# Antibody variants at a strand and helix of an anti-sigma factor antagonist

An isoleucine set within a run of charged residues marks this site on an anti-sigma factor antagonist from Actinoplanes. Its strand, a neighboring helix and a short loop make up most of the surface facing the binder, an antibody Fv.

Target sequence: MSLQYRIERDASTVTVAPEGDVSLETVDVLREVLRSTVDAPNTDRIDVDMSGVTFLDSSGIGVLVAAQRAAAGRGISLMLREPTAMVRMVLQISNLEEILVRETVDD

Starting design: VH: EVQLVQSGAEVKKPGSSVKVSCKASGGTFRDYAISWVRQAPGQGLEWMGVIHPSHGRTNYAQKFQGRVTITADESTSTAYMELSSLRSEDTAVYYCARGTREFRSEDKIHYWGQGTLVTVSS VL: NFMLTQPHSVSESPGKTVTISCTRSSGNVKYYPIQWYQQRPGSAPTTVIYDSSNRLSGVPDRFSGSIDSSSNSASLTISGLKTEDEADYYCQSYDVRYFDLVFGGGTKLTVL

A model of the two together, with the target as the first chain:
Amino acid sequence: MSLQYRIERDASTVTVAPEGDVSLETVDVLREVLRSTVDAPNTDRIDVDMSGVTFLDSSGIGVLVAAQRAAAGRGISLMLREPTAMVRMVLQISNLEEILVRETVDD
Amino acid sequence: EVQLVQSGAEVKKPGSSVKVSCKASGGTFRDYAISWVRQAPGQGLEWMGVIHPSHGRTNYAQKFQGRVTITADESTSTAYMELSSLRSEDTAVYYCARGTREFRSEDKIHYWGQGTLVTVSS
Amino acid sequence: NFMLTQPHSVSESPGKTVTISCTRSSGNVKYYPIQWYQQRPGSAPTTVIYDSSNRLSGVPDRFSGSIDSSSNSASLTISGLKTEDEADYYCQSYDVRYFDLVFGGGTKLTVL
Repeated sequence: MSLQYRIERDASTVTVAPEGDVSLETVDVLREVLRSTVDAPNTDRIDVDMSGVTFLDSSGIGVLVAAQRAAAGRGISLMLREPTAMVRMVLQISNLEEILVRETVDD
Repeated sequence: EVQLVQSGAEVKKPGSSVKVSCKASGGTFRDYAISWVRQAPGQGLEWMGVIHPSHGRTNYAQKFQGRVTITADESTSTAYMELSSLRSEDTAVYYCARGTREFRSEDKIHYWGQGTLVTVSS
Repeated sequence: NFMLTQPHSVSESPGKTVTISCTRSSGNVKYYPIQWYQQRPGSAPTTVIYDSSNRLSGVPDRFSGSIDSSSNSASLTISGLKTEDEADYYCQSYDVRYFDLVFGGGTKLTVL
């Protein structure tokens, strides 16, 4: 079973929106897509829209952290948006919420 | 029910420009990306570019960069594609296309317009 | 900067099953979904399959999509073939690096 996602670009901002469970069995899709967007030319910001994520485990957290680090190394801001209550709790327990989550949404 | 209705066929001379319209009905116009795809006679589909009407941002295929301009008018629910410096190889049917509520983003197409034949001849 | 390669043509008899392939040159199909469009002669394309295996609402269940990550290909399968299925079929994927739509060259399906 593959992870479904939506992706689009608005100027220098790329939005990647995974849907469903982000876990060991599905996370390879997210890893590859995020790697590709970090490598994309003319990108300043990557938003990972977590509103469709129903489950997040340690493998998913690892992919998000690695992607954020890779993005930062290229001067790209990678942040999570709209975490579900479950995802927010997982991030809080891991002490990653303040590092990864964008609390202000500017439409 | 979503409909994309395009303007009529055009015959143009080399060096001129053409502007094709695409009026969308059904759904909220500003919510959906509108792509333009062309098809030369007997050939396949070729993506030209996309517009996001909510903010007016565009992305164009490298081949058409500098010659294509895609715009949108929310008040009339109409997208436009203008191609300049026309050559005979630009003879094609031009389609507008968009997604749905389930996949609003630019990466896939659900609805297609009927197509507009543009013939470039001397 | 990838290509989608389709056979130029396929043919099969009414009532039979046909499969149209779409091979991606780089980047695996398990990461990058494939869409399928049908274009009958003289008509605009219509969407048949999105996200590699999902039928668009209203598409008969005799149309199905699948992927094979080992051959890096997608397939459109049409069972119970009907004469109205005679059309050109295009696969498509999104290029996440350049943010454009890439189409395959198209496959002409002839129903004999």

All structures are computed, and every effect on binding is an estimate that no experiment has checked. Numbering is sequential along each chain and follows no antibody scheme. Binder residues carry VH or VL, and unprefixed residues belong to the target. Each mutant is built from, and compared with, the best design so far.

## The acidic end of the strand

Together, VH p.Arg57Leu and VH p.Lys108Phe are expected to hurt binding greatly. VH Arg57 forms a salt bridge with Asp10, while VH Lys108 only grazes Tyr5. The mutant has no reliable placement on the target. Leucine cannot pair with a carboxylate, which offers a likely cause, although the two changes cannot be separated.

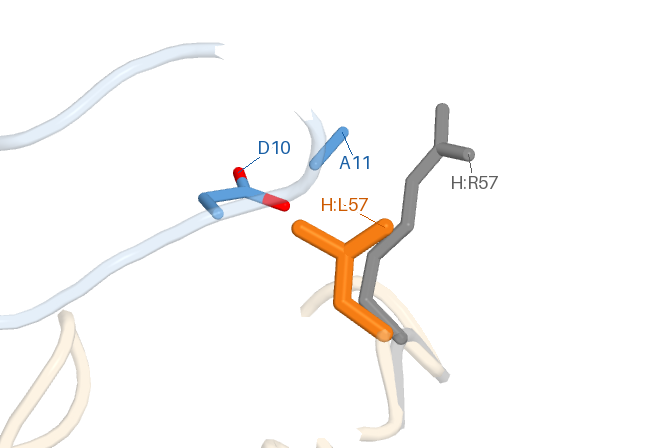
VH p.Arg57Leu is overlaid on the earlier pose near Asp10 and Ala11, with the old side chain gray, the new one orange and target residues blue. Dashes in these pictures mark polar contacts in a single prediction; only those that persist from model to model count as bonds in the text.

VH p.Arg30Ser with VH p.Glu106Tyr is also expected to hurt severely. VH Arg30 makes no lasting contact, whereas VH Glu106 lies against Glu8. A bulky ring may fit poorly there, but the modeled complex is too uncertain to show this.

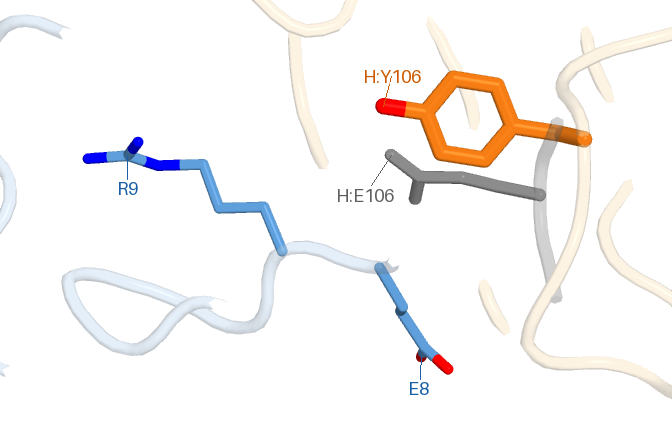
VH p.Glu106Tyr is shown beside Glu8 and Arg9.

Pairing VH p.His55Leu with VL p.Val96Leu is expected to do considerable harm. VH His55 hydrogen-bonds to Asp10, and VL Val96 rests on Ile7. Leucine cannot make that hydrogen bond and is larger than valine, so either change could explain why no dependable pose emerges.

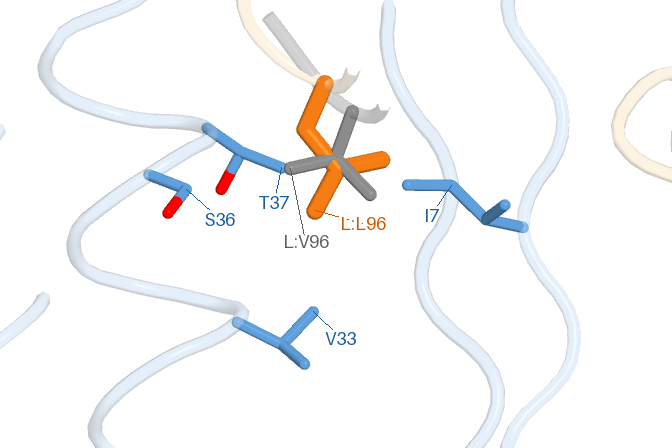
VL p.Val96Leu appears with Ile7, Val33, Ser36 and Thr37.

## The patch around Ile7

The combination of VL p.Tyr94Leu and VL p.Val96Ser is expected to hurt badly. Both original side chains, in VL CDR3, press against Ile7. The mutant offers less nonpolar surface to cover it and cannot be placed with confidence.

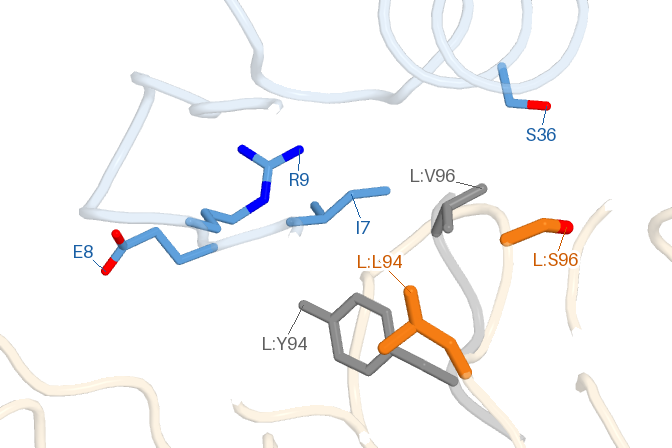
VL p.Tyr94Leu and VL p.Val96Ser are drawn with Ile7, Glu8, Arg9 and Ser36.

On its own, VL p.Val96Ser is likewise expected to hurt greatly. A small polar side chain replaces the valine against Ile7, and the pose again becomes uncertain. This change could account for the preceding result without any harm from VL Leu94, and it suggests that Ile7 needs a hydrophobic partner here. The starting design remains the best design so far.

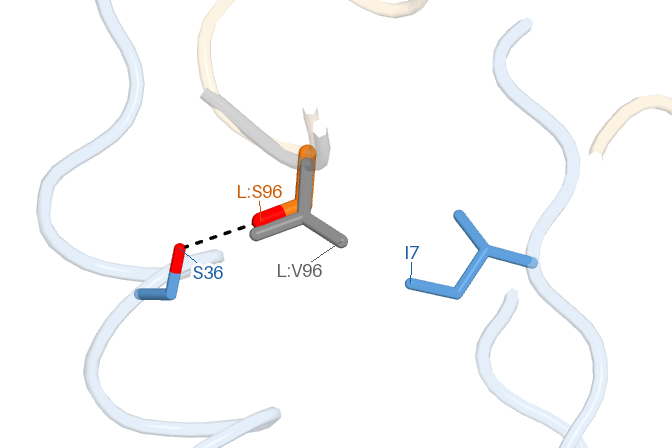
VL p.Val96Ser is shown near Ile7 and Ser36.

## VH CDR3 and the strand face

VH p.Ser105Trp with VL p.Phe99Ser is expected to help. Where VH Ser105 meets only Glu8, the tryptophan spreads across Arg6, Ile7, Glu8, Thr15 and Ala17. VL Ser99 gives up the phenylalanine's contacts with Val14 and Ala40, but stays against Arg9 and adds a hydrogen bond to it. VL Val96 also reaches Ser36. The broad indole ring plausibly buries more of the strand face, though either change may contribute. Both are carried forward.

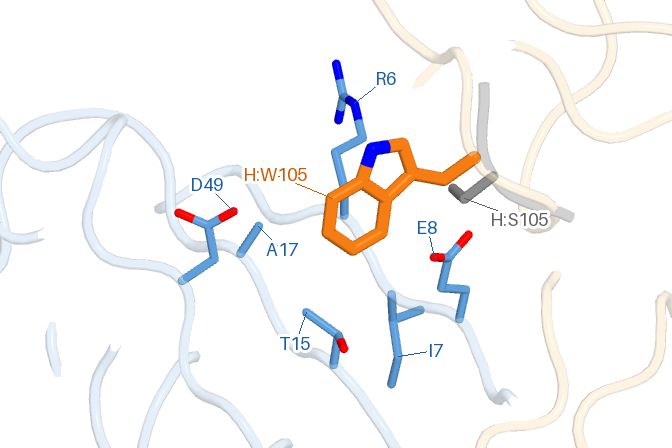
VH p.Ser105Trp is drawn with Arg6, Ile7, Glu8, Thr15, Ala17 and Asp49.

Adding VH p.Glu106Asn is expected to help further. The glutamate hydrogen-bonds to the backbone of Arg9, but holds its negative charge close to Glu8. Neutral asparagine only brushes Ile7 and Glu8, so relief from repulsion appears to outweigh the lost bond. This change joins the best design so far.

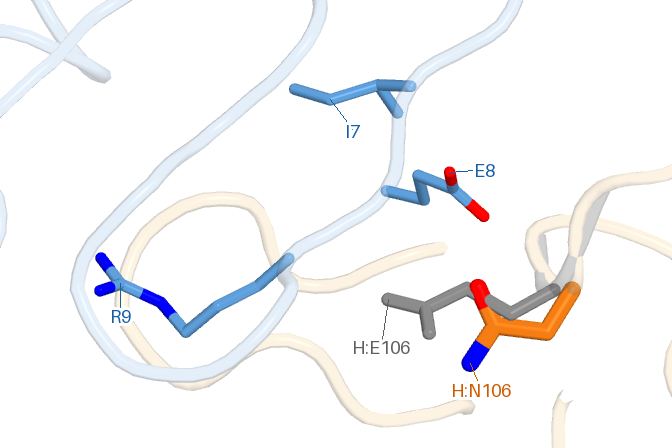
VH p.Glu106Asn appears beside Ile7, Glu8 and Arg9.

Combined, VH p.Trp105Ser and VL p.Tyr94Leu are expected to hurt severely. The binder shifts: VH Ser105 skims Gly73 instead of covering the strand face, and VL Leu94 meets Ala72 instead of Ile7. VL Tyr31 loses its backbone hydrogen bond to Tyr5, and VL Val96 leaves Ser36 and Thr37. The tryptophan may help hold the pose, but this pair does not isolate it.

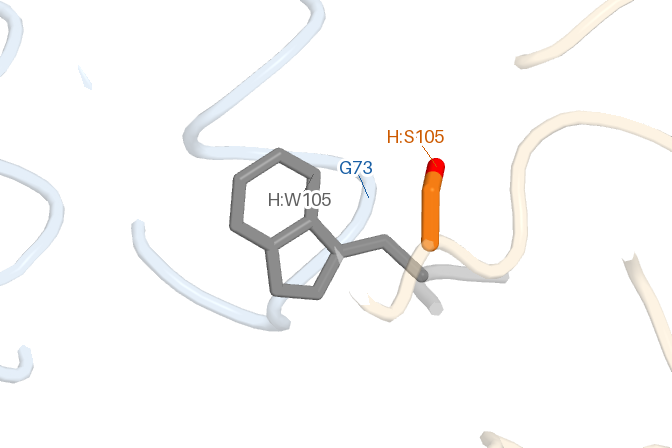
VH p.Trp105Ser is shown near Gly73, with the old binder overlaid on the new pose.

A mutant carrying VH p.Arg57Lys and VH p.Trp105Ser is expected to hurt binding. The lysine still touches Asp10 but lacks the arginine's salt bridge in this model, and the serine scarcely reaches Arg6, Ile7 and Glu8. A new contact between VL Tyr98 and Pro41 apparently does not compensate. Neither of these two mutants is kept.

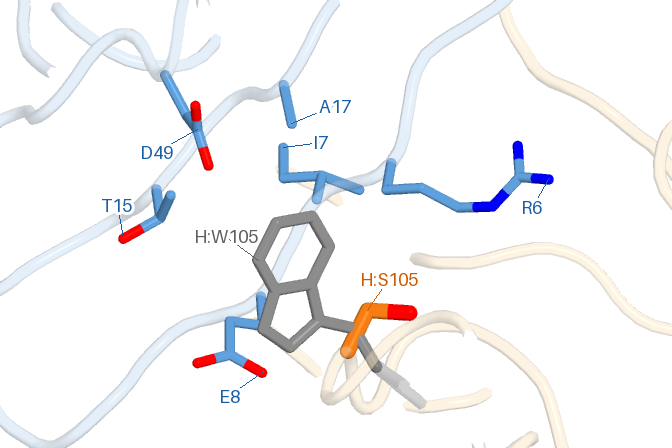
VH p.Trp105Ser is drawn with Arg6, Ile7, Glu8, Thr15, Ala17 and Asp49.

## VL CDR1 at Tyr5 and the helix

VL p.Tyr31Asn together with VL p.Pro33Ala is expected to hurt. The asparagine preserves the backbone hydrogen bond to Tyr5 and the contacts with Val29 and Glu32, but misses Asp28. The alanine hardly reaches Tyr5, on which the proline rests. Although VH His55 gains a hydrogen bond to Asp10, thinner packing from the two smaller side chains probably dominates.

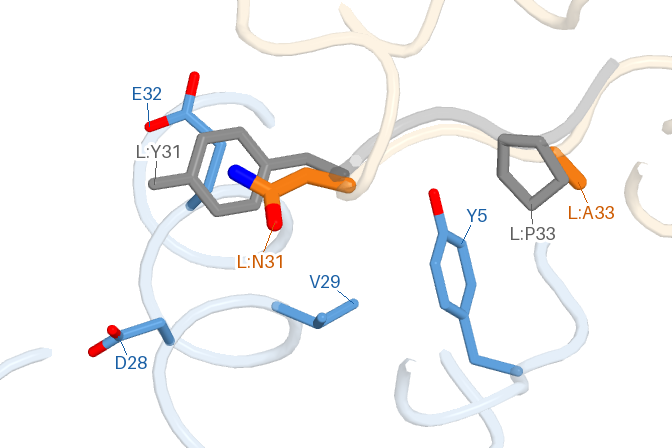
VL p.Tyr31Asn and VL p.Pro33Ala appear with Tyr5, Asp28, Val29 and Glu32.

The single change VL p.Tyr31Leu is expected to hurt greatly. The tyrosine lies along Asp28, Val29 and Glu32, whereas the leucine mutant finds no trustworthy pose. Since asparagine retains most of these contacts, this acidic stretch of helix may prefer a side chain with a polar group. VL CDR1 stays unchanged.

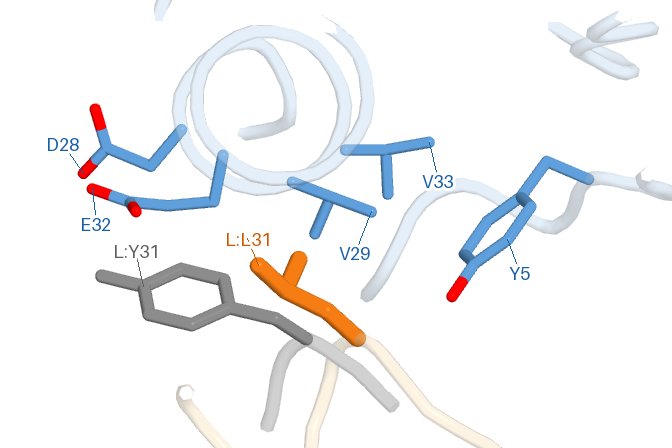
VL p.Tyr31Leu is shown with Tyr5, Asp28, Val29, Glu32 and Val33.

## VL CDR3 between strand and helix

Together, VL p.Tyr94Leu and VL p.Ser99Ala are expected to help greatly. The leucine keeps the contact with Ile7, and the alanine stays against Arg9 without the serine's hydrogen bond. Nearby, VL Arg97 gains a backbone hydrogen bond to Arg9, and VL Val96 trades Ser36 for Tyr5. VH His55 now hydrogen-bonds to Glu8.

The smaller side chains may let the loop settle closer to the strand, though neither can be credited alone. VL p.Tyr94Leu also occurs in two much poorer mutants, which shows the risk of judging a change by the company it keeps. Both changes are carried forward.

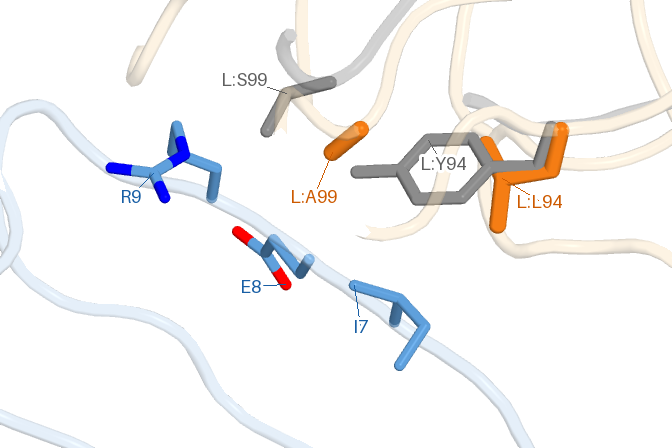
VL p.Ser99Ala and VL p.Tyr94Leu are drawn beside Ile7, Glu8 and Arg9.

VH p.Arg57Lys paired with VL p.Arg97Ser is expected to hurt. VH Arg57 now forms salt bridges with both Glu8 and Asp10, while lysine bridges only to Asp10. VL Ser97 retains the backbone bond to Arg9 and the contact with Ala40, but replaces packing against Ser36 with a hydrogen bond to its backbone. Both VH Lys57 mutants lose a salt bridge, hinting that arginine's broader charged group suits this spot, although each carries a second change. Both arginines stay.

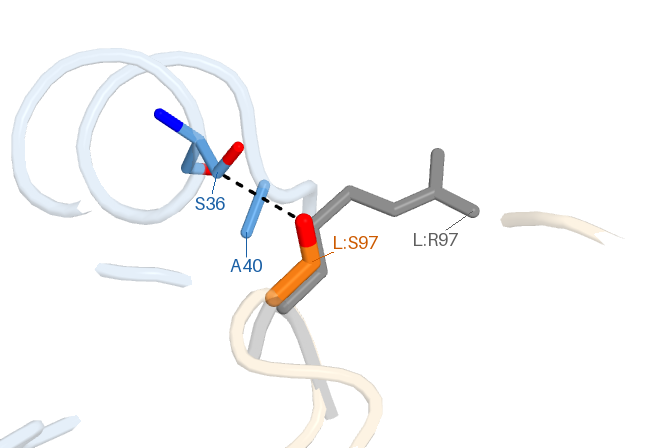
VL p.Arg97Ser appears near Ser36 and Ala40.

Introducing VL p.Arg97Glu with VL p.Tyr98Trp is expected to hurt severely. VL Arg97 lies against Ser36 and Ala40, and VL Tyr98 against Pro41. Charge reversal or added bulk could be responsible, but without a credible pose the contacts cannot settle the cause.

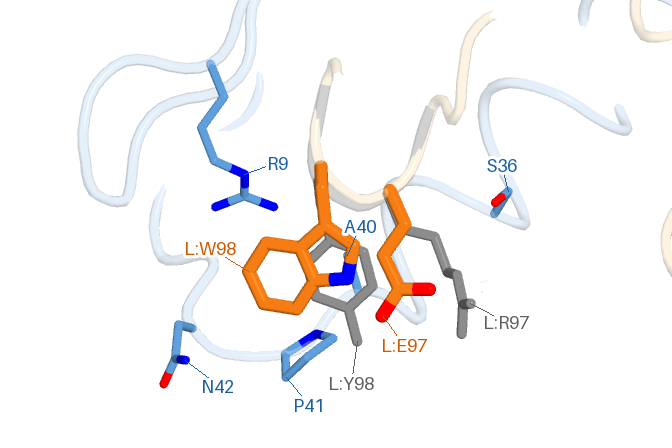
VL p.Arg97Glu and VL p.Tyr98Trp are shown with Arg9, Ser36, Ala40, Pro41 and Asn42.

## The whole interface

The best design overall differs from the start by VH p.Ser105Trp, VH p.Glu106Asn, VL p.Tyr94Leu and VL p.Phe99Ala. It is predicted to bind far better, and its interface is modeled with confidence.

Final design: VH: EVQLVQSGAEVKKPGSSVKVSCKASGGTFRDYAISWVRQAPGQGLEWMGVIHPSHGRTNYAQKFQGRVTITADESTSTAYMELSSLRSEDTAVYYCARGTREFRWNDKIHYWGQGTLVTVSS VL: NFMLTQPHSVSESPGKTVTISCTRSSGNVKYYPIQWYQQRPGSAPTTVIYDSSNRLSGVPDRFSGSIDSSSNSASLTISGLKTEDEADYYCQSLDVRYADLVFGGGTKLTVL

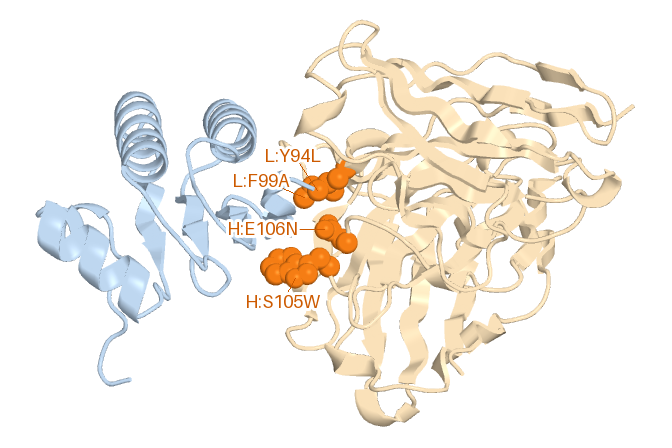
The final complex shows the target in pale blue, the binder in pale orange and side chains that differ from the start as orange spheres.

The predictions favor compact hydrophobic cover for Ile7, from VL Val96 and VL Leu94, alongside a small VL Ala99 at Arg9 and a broad aromatic VH Trp105 across the strand. Around Glu8 and Asp10, they favor salt bridges from VH Arg57, a hydrogen bond from VH His55 and a modest, neutral side chain at VH position 106. VL Tyr31, VL Tyr32 and VL Pro33 cover Tyr5 and the adjacent helix, while VL Arg97 and VL Tyr98 reach the helix end and the following loop.

Single changes argue most directly against serine at VL position 96, leucine at VL position 31 and a negative charge at VH position 106. Paired changes suggest, less certainly, avoiding replacement of VH Arg57, shrinking of VH Trp105, a bulky ring at VH position 106 and an acidic residue at VL position 97.